Client: One phenylalanine on a loop of this target, phospholipase A2 from Arctia plantaginis, is surrounded by antibody side chains. Here are the sequences.

Target: MMNLCTKWCGAGNIADGYEDLGTEIEADMCCRDHDNCPEVIPGGETRHNLTNTVFYSRLSCHCDNTFHRCLKSADTRAANIIGNIYFNALQTKCYRKDYPILKCTKRGGWFNTKCLAYSYDTKAEQQYQWFDVKEF

Starting antibody Fv: VH: QVQLVQSGAEVKKPGASVKVSCKASGYTSTNIFFHWVRQAPGQGLEWMGWIFKNPDFINYAQKFQGRVTMTRDTSISTAYMELSRLRSDDTAVYYCARADDSVFPLVPMLLDYWGQGTLVTVSS VL: DIQMTQSPSSLSASVGDRVTITCRASQSIGYFLNWYQQKPGKAPKLLIYAAALLYSGVPSRFSGSGSGTDFTLTISSLQPEDFATYYCQQVYGERWTFGQGTKVEIK

Co-folded model of the target and the binder:
Amino acid sequence: MMNLCTKWCGAGNIADGYEDLGTEIEADMCCRDHDNCPEVIPGGETRHNLTNTVFYSRLSCHCDNTFHRCLKSADTRAANIIGNIYFNALQTKCYRKDYPILKCTKRGGWFNTKCLAYSYDTKAEQQYQWFDVKEF
Amino acid sequence: QVQLVQSGAEVKKPGASVKVSCKASGYTSTNIFFHWVRQAPGQGLEWMGWIFKNPDFINYAQKFQGRVTMTRDTSISTAYMELSRLRSDDTAVYYCARADDSVFPLVPMLLDYWGQGTLVTVSS
Amino acid sequence: DIQMTQSPSSLSASVGDRVTITCRASQSIGYFLNWYQQKPGKAPKLLIYAAALLYSGVPSRFSGSGSGTDFTLTISSLQPEDFATYYCQQVYGERWTFGQGTKVEIK
Repeated sequence: MMNLCTKWCGAGNIADGYEDLGTEIEADMCCRDHDNCPEVIPGGETRHNLTNTVFYSRLSCHCDNTFHRCLKSADTRAANIIGNIYFNALQTKCYRKDYPILKCTKRGGWFNTKCLAYSYDTKAEQQYQWFDVKEF
Repeated sequence: QVQLVQSGAEVKKPGASVKVSCKASGYTSTNIFFHWVRQAPGQGLEWMGWIFKNPDFINYAQKFQGRVTMTRDTSISTAYMELSRLRSDDTAVYYCARADDSVFPLVPMLLDYWGQGTLVTVSS
Repeated sequence: DIQMTQSPSSLSASVGDRVTITCRASQSIGYFLNWYQQKPGKAPKLLIYAAALLYSGVPSRFSGSGSGTDFTLTISSLQPEDFATYYCQQVYGERWTFGQGTKVEIK
């Protein structure tokens, strides 16, 4: 039976070095990089005039997009489970500095509740704001 | 290693209130979630709610809404659960459990550290 | 609230047996399901999270599977220390719920 254990993708898994064991090395490397994202707003906190209203941390879109690409590239059973949970099931958001959003121009996701594309007010100054994470 | 130590057993009459404490010891941060779970004698586990931060981040199970109050004192790493208007069917072992904060959101969804439990007996 | 129904409520098994416990959600919960083990007089212990991910220090004879509404905990070869009650828990909704438990007894 194949073990889905990862050292960086969940609680109670403490990495004992870079050579994290078993067949889940690729997914675990993705989670390790994601866990080390310096651009984070913890649950309930306000940074950049953005308040994270959920109990879990939300990251910059840069970190989340890198995570998305990493998991897609790994394409293991574990990577696909983790990616589906994080990007599709959790309905989380990421933040970045960009022109103010005018509206959502394309919807998708499991319940058609996720914005996949935005239009912007390119005449205004850029600001930090929340974006839906990509589909996985 | 974090340990959760709960206050001692209590005997209460119907209509009274009980306040159970849960002290985290060891390597503790303020970015943790305290959950309360009870278990009536011979019965299964029943989730009561969680508290992350006073007063802004608290969530109660619907069954206990209006009767339960959860608080915490971060200066002494202690969480509290108060249940009011007690009934005989509130007799149970009350557990606190902790979820750690993490940038990976599965971690806060895990109850990986549990207190020893506090027996609350409600009888006439 | 989301209701979690476990099957069976109890079972008798011998050391070395393969044991399968199921948990059904009243609505889809994706992968947001945990499994716990509880021995008499003790607090529960986390075994499995996200339906299939093994918690640190849990023996590899434990495995979880499923998504959506139907989930399974499997013990591939039952050991003496595995006689306990097992609970599933959904963490999908705003308000969390446990299954009613499955007691595994020595035959």

Consultant: That is target Phe55, met by heavy chain (HC) Phe33, Trp50, Phe57, Pro108 and Met109. The light chain (LC) lies near target Gly10 and Ile85. Numbering is sequential along each chain. All structures and binding changes here come from prediction, not from experiments. Each trial is compared with the reference, the best design so far.

Client: What do HC p.Phe57Val and LC p.Leu54Tyr do?

Consultant: Predicted binding is weaker, with no reliable placement of the antibody. HC Phe57 in CDR-H2 covers target Gly44 and Thr53 through Phe55, whereas LC Leu54 only grazes target Asn3. Valine may be too small, but the substitutions are not separated.

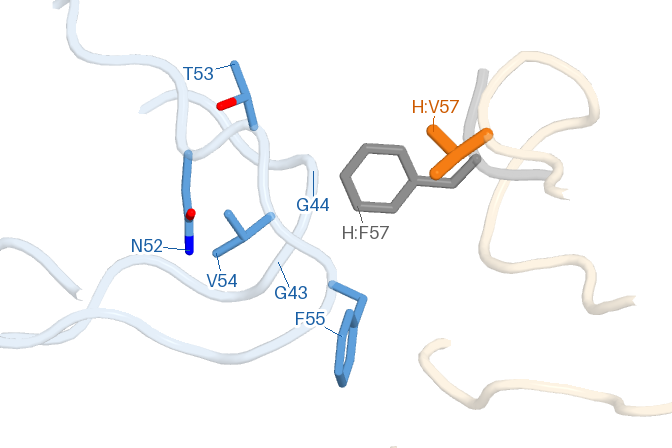
HC p.Phe57Val overlaid on the earlier pose near target Thr53 and Phe55, with the old side chain gray, the new orange and target residues blue. Here and below, any dashes link polar atoms that lie close in one sampled model; the text follows the consensus of the predictions, so the two can differ.

Client: And HC p.Val103Phe with HC p.Pro108Ile, in CDR-H3?

Consultant: The pair ranks lower, and its pose is uncertain. In the reference, HC Val103 fits against target Asp35, Val40, Ser57 and Leu59, and HC Pro108 against Phe55. Either crowding or lost loop rigidity could be responsible.

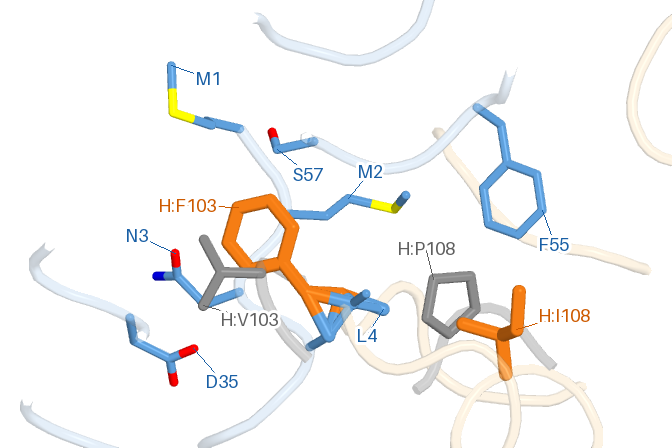
HC p.Val103Phe and p.Pro108Ile, with target Asp35, Phe55 and Ser57.

Client: HC p.Leu106Val alone?

Consultant: It ranks lower, without a dependable pose. Leucine reaches target Ile85; shorter, beta-branched valine may miss it or reshape the loop.

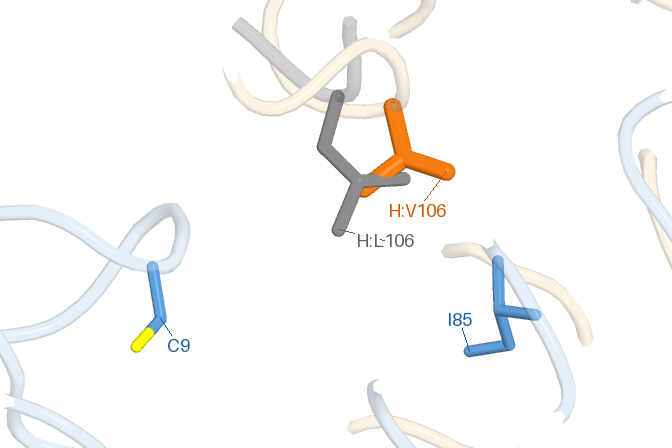
HC p.Leu106Val, with target Cys9 and Ile85.

Client: How about HC p.Pro105Arg with LC p.Leu54Phe?

Consultant: Predicted binding weakens, and the arrangement is unresolved. HC Pro105 rests on target Tyr56, Tyr86 and Leu90, a hydrophobic patch that probably disfavors a charge. The change at peripheral LC Leu54 could also contribute.

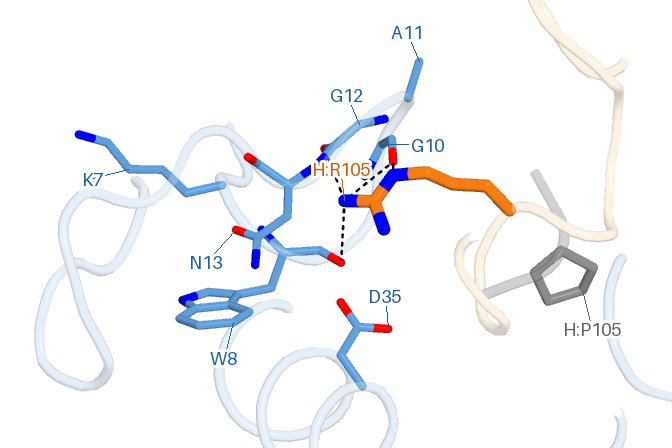
HC p.Pro105Arg, with target Trp8, Gly10 and Asp35.

Client: What about HC p.Phe52Lys?

Consultant: Predicted binding is stronger, making this the reference. Phenylalanine lay against target Gly43; lysine hydrogen-bonds to its backbone, which is readily accessible in glycine. That apparently outweighs losses elsewhere, including the salt bridge from HC Lys53 to target Glu45.

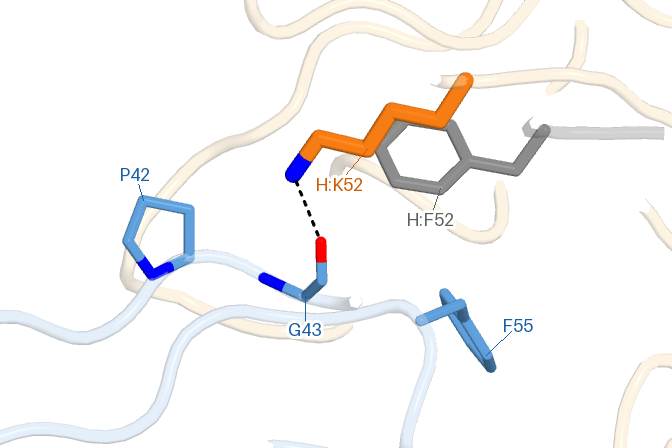
HC p.Phe52Lys, with target Pro42, Gly43 and Phe55.

Client: HC p.Phe33Tyr with HC p.Ser102Arg?

Consultant: They rank higher, and both carry forward. HC Tyr33 in CDR-H1 keeps the packing on target Phe55 and adds a hydrogen bond to its backbone. HC Arg102 forms a salt bridge with target Asp35, which serine hardly reached, and the HC Val103 backbone also bonds to Asp35. Either substitution could explain the gain.

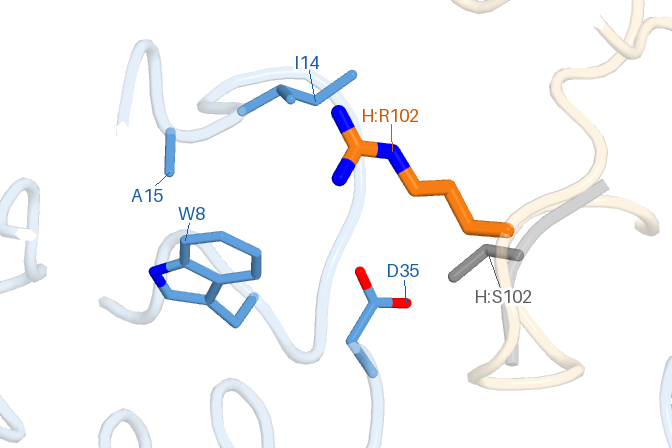
HC p.Ser102Arg, with target Trp8 and Asp35.

Client: LC p.Tyr55Leu, in CDR-L2?

Consultant: Predicted binding is essentially unchanged, so the reference stays. Tyrosine covers target Ala11 and Gly12, while leucine just brushes Gly12, and nearby contacts with target Met1 and Met2 disappear. These seem to contribute little.

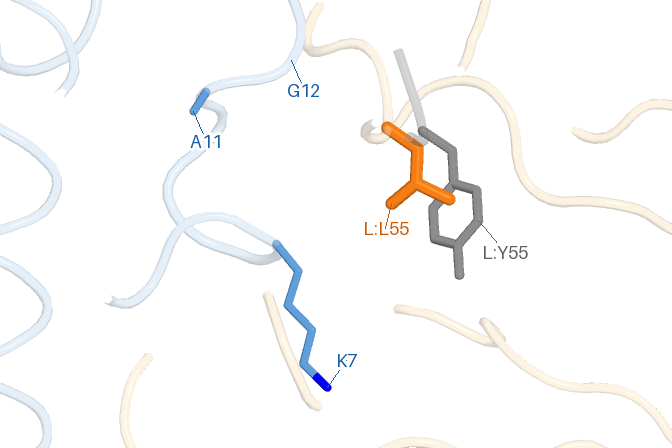
LC p.Tyr55Leu, with target Ala11 and Gly12.

Client: What happens with HC p.Arg102Tyr?

Consultant: It ranks higher and becomes the reference. Tyrosine replaces the salt bridge to target Asp35 with a hydrogen bond plus packing. HC Pro108 gains contact with target Tyr56, and LC Phe32 with Ile85, though HC Val103 loses its backbone bond. The benefit may lie in how the whole loop settles.

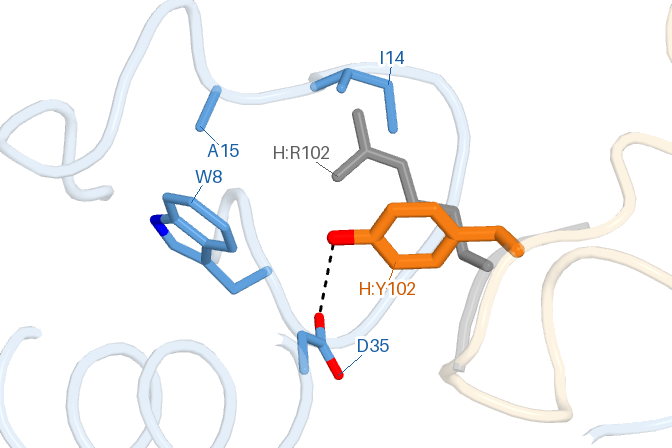
HC p.Arg102Tyr, with target Trp8 and Asp35.

Client: HC p.Tyr102Lys with LC p.Tyr55Gln?

Consultant: Predicted binding is much weaker. Despite its charge, lysine leaves target Asp35 and only skims Asn13 and Ser57. Glutamine gives up the packing on target Ala11 and Gly12, and LC Trp96 loses target Phe55. Leucine's tolerance at LC 55 points toward the lysine, but glutamine could behave differently.

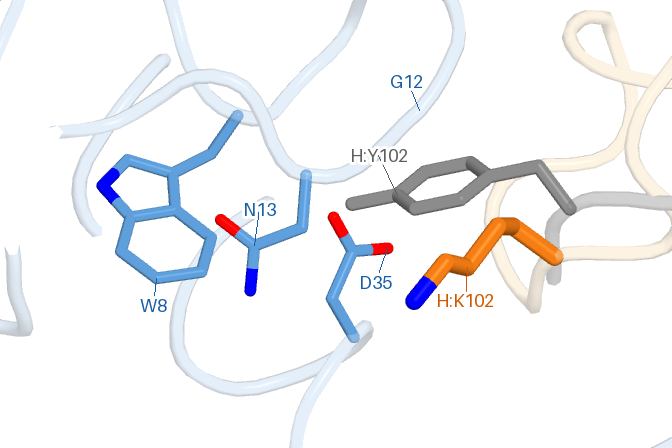
HC p.Tyr102Lys, with target Asn13 and Asp35.

Client: HC p.Phe104Asn with LC p.Leu53Trp?

Consultant: This pair ranks higher, and the reference takes both. HC Phe104 packed against target Cys9, Phe67 and Ile82; asparagine instead hydrogen-bonds to the backbone of Cys9 and Gly10. LC Leu53 touched target Leu4, whereas tryptophan spans Met2, Leu4, Cys9, Gly10, Ile82 and Ile85. The indole plausibly takes over hydrophobic coverage while the amide satisfies the backbone, though neither is tried alone.

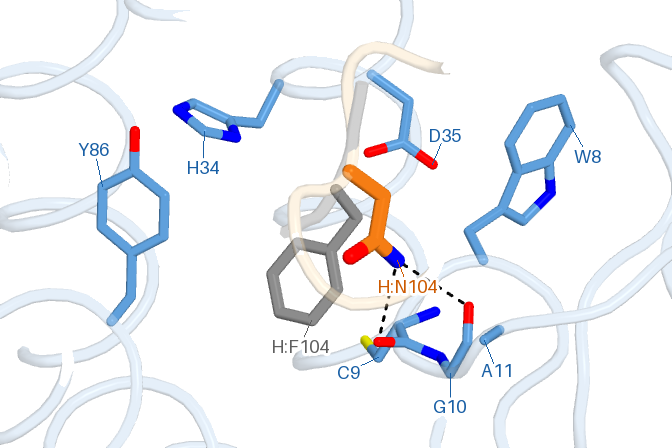
HC p.Phe104Asn, with target Cys9, Gly10 and Tyr86.

Client: HC p.Asp100Thr with HC p.Tyr102Arg?

Consultant: Together they rank lower. Arginine lets go of target Asp35 and only grazes Asn13 and Ser57. HC 100 has no stable target contact with either side chain, so any effect there is presumably indirect. New hydrogen bonds from HC Asp101 to target Gly43 and Ser57 do not rescue the design.

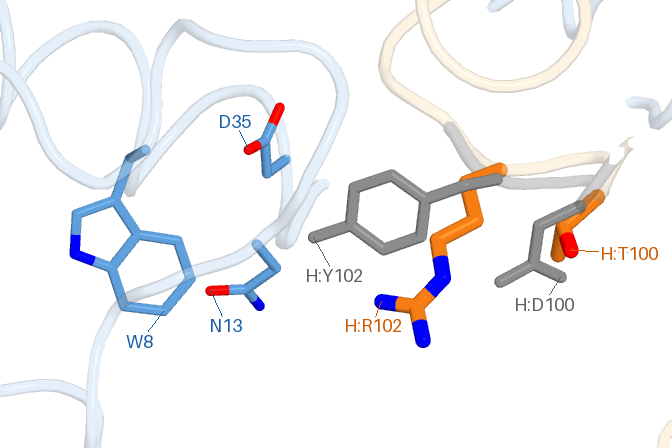
HC p.Tyr102Arg and p.Asp100Thr, with target Asn13 and Asp35.

Client: LC p.Tyr92Leu, in CDR-L3?

Consultant: The ranking holds about level, and tyrosine stays. It merely brushes target Ala89 and Gln91, and leucine makes no lasting contact, so there seems little to lose.

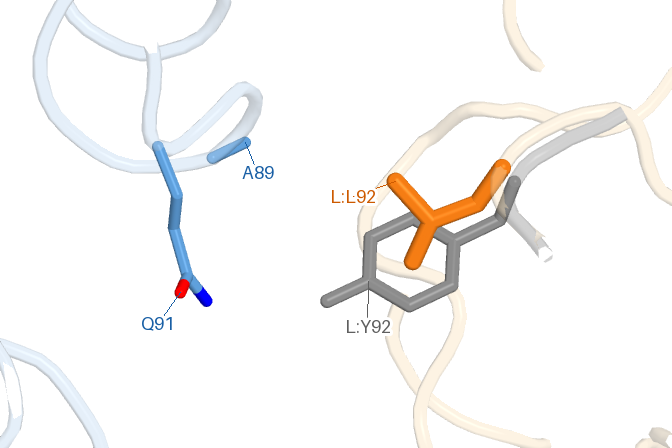
LC p.Tyr92Leu, with target Ala89 and Gln91.

Client: HC p.Asn31Asp with HC p.Phe57Leu?

Consultant: They rank far lower, and no trustworthy pose emerges. HC Asn31 has no steady hold on the target, while HC Phe57 covers target Gly43, Gly44 and Thr53 through Phe55. Both aliphatic replacements at HC 57 accompany a drop, suggesting a need for the flat ring, although each comes with another substitution.

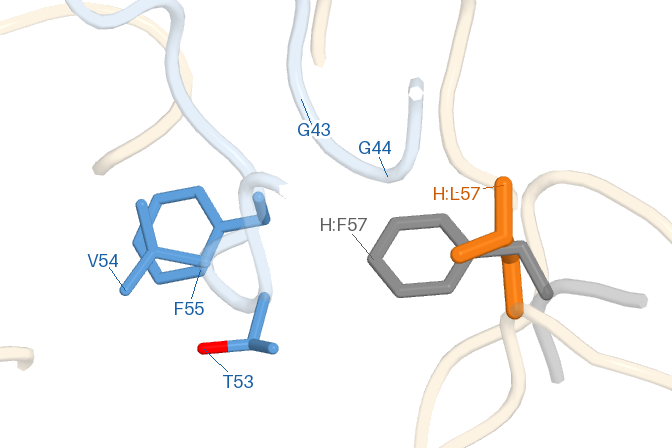
HC p.Phe57Leu, with target Gly43, Thr53 and Phe55.

Client: And HC p.Tyr102Arg by itself?

Consultant: Predicted binding is about the same, and the reference stands. Arginine loses target Asp35 and scarcely reaches Ser57, while LC Ala52 gains a backbone hydrogen bond with target Met2. Tyrosine's earlier advantage thus seems to depend on its surroundings. This also implicates HC p.Asp100Thr in that pair's decline, perhaps through loop shape.

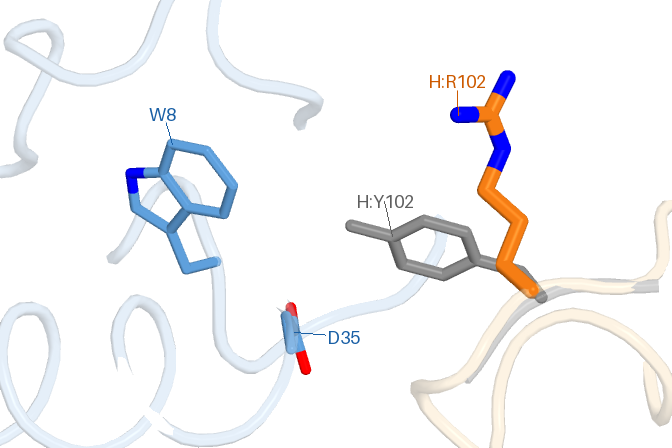
HC p.Tyr102Arg, with target Trp8 and Asp35.

Client: HC p.Pro105Ser?

Consultant: Predicted binding is far weaker. Proline's packing on target Tyr56, Tyr86 and Leu90 shrinks to a glancing touch on Tyr86. HC Tyr102 also loses packing on target Asp35, and LC Tyr31 on Ala89. Proline probably both fills the patch and braces the loop, which would fit the arginine trial at this position too.

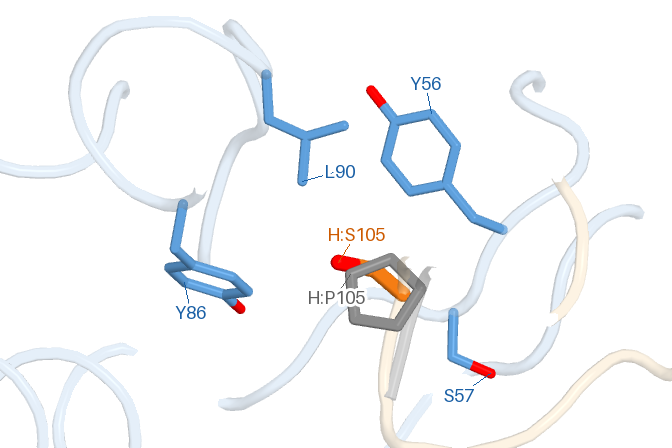
HC p.Pro105Ser, with target Tyr56, Tyr86 and Leu90.

Client: HC p.Pro108Lys with HC p.Leu110Lys?

Consultant: The design ranks much lower, with no credible docking. HC Pro108 sits on target Phe55 and Tyr56, and HC Leu110 on Ala11. Charges at these nonpolar contacts are probably costly to bury.

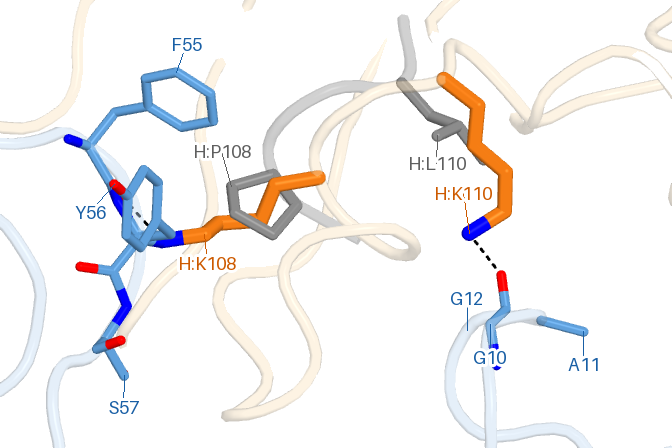
HC p.Pro108Lys and p.Leu110Lys, with target Ala11, Phe55 and Tyr56.

Client: HC p.Tyr102Arg with HC p.Pro108Lys?

Consultant: Predicted binding drops to a much weaker level. Arginine moves from tyrosine's spot at target Asp35 to bond with the backbone of Lys7 and Gly10. Lysine still lies against target Phe55 and Tyr56, but HC Val103 loses target Val40. Since the arginine alone is neutral, losing proline is the likelier cause, perhaps by loosening the loop.

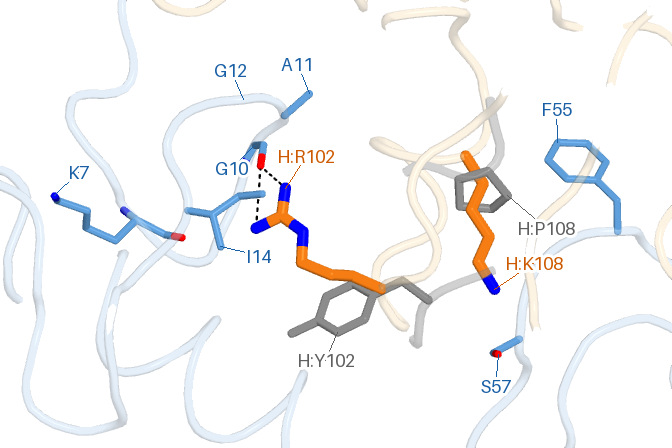
HC p.Tyr102Arg and p.Pro108Lys, with target Lys7, Gly10 and Phe55.

Client: Which design is best overall?

Consultant: The one carrying HC p.Phe33Tyr, p.Phe52Lys, p.Ser102Tyr and p.Phe104Asn, plus LC p.Leu53Trp. It ranks far higher than the start and has a confidently predicted interface.

Final design: VH: QVQLVQSGAEVKKPGASVKVSCKASGYTSTNIYFHWVRQAPGQGLEWMGWIKKNPDFINYAQKFQGRVTMTRDTSISTAYMELSRLRSDDTAVYYCARADDYVNPLVPMLLDYWGQGTLVTVSS VL: DIQMTQSPSSLSASVGDRVTITCRASQSIGYFLNWYQQKPGKAPKLLIYAAAWLYSGVPSRFSGSGSGTDFTLTISSLQPEDFATYYCQQVYGERWTFGQGTKVEIK

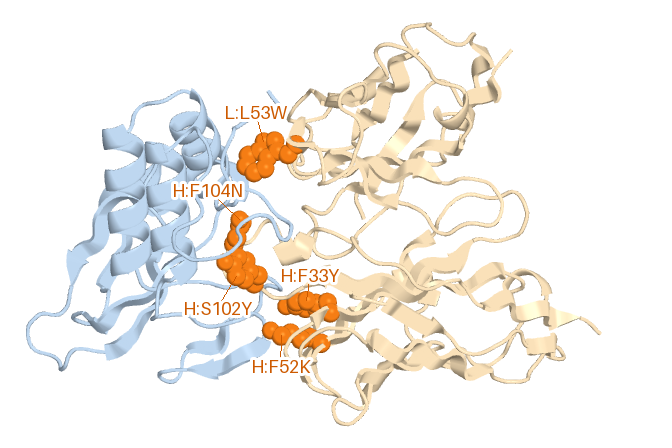
The final complex, target pale blue and binder pale orange, with side chains that differ from the start as orange spheres.

Client: What does this target want from a binder?

Consultant: The predictions favor rings around target Phe55, from HC Tyr33, Trp50, Phe57 and Pro108 and LC Trp96, and proline at HC 105 against target Tyr56, Tyr86 and Leu90. They favor hydrogen-bond donors facing target backbone: HC Lys52 at Gly43 and, with less certain individual credit, HC Tyr33 at Phe55 and HC Asn104 at Cys9 and Gly10. That asparagine comes paired with a broad aromatic, LC Trp53, over target Leu4, Ile82 and Ile85.

HC Tyr102 suits target Asp35, though arginine ranks similarly in the final setting, and LC 55 and 92 tolerate leucine. The predictions argue against replacing either CDR-H3 proline and, more tentatively, against shrinking HC Phe57, enlarging HC Val103, shortening HC Leu106, altering HC Asp100 or putting charges on the nonpolar contacts.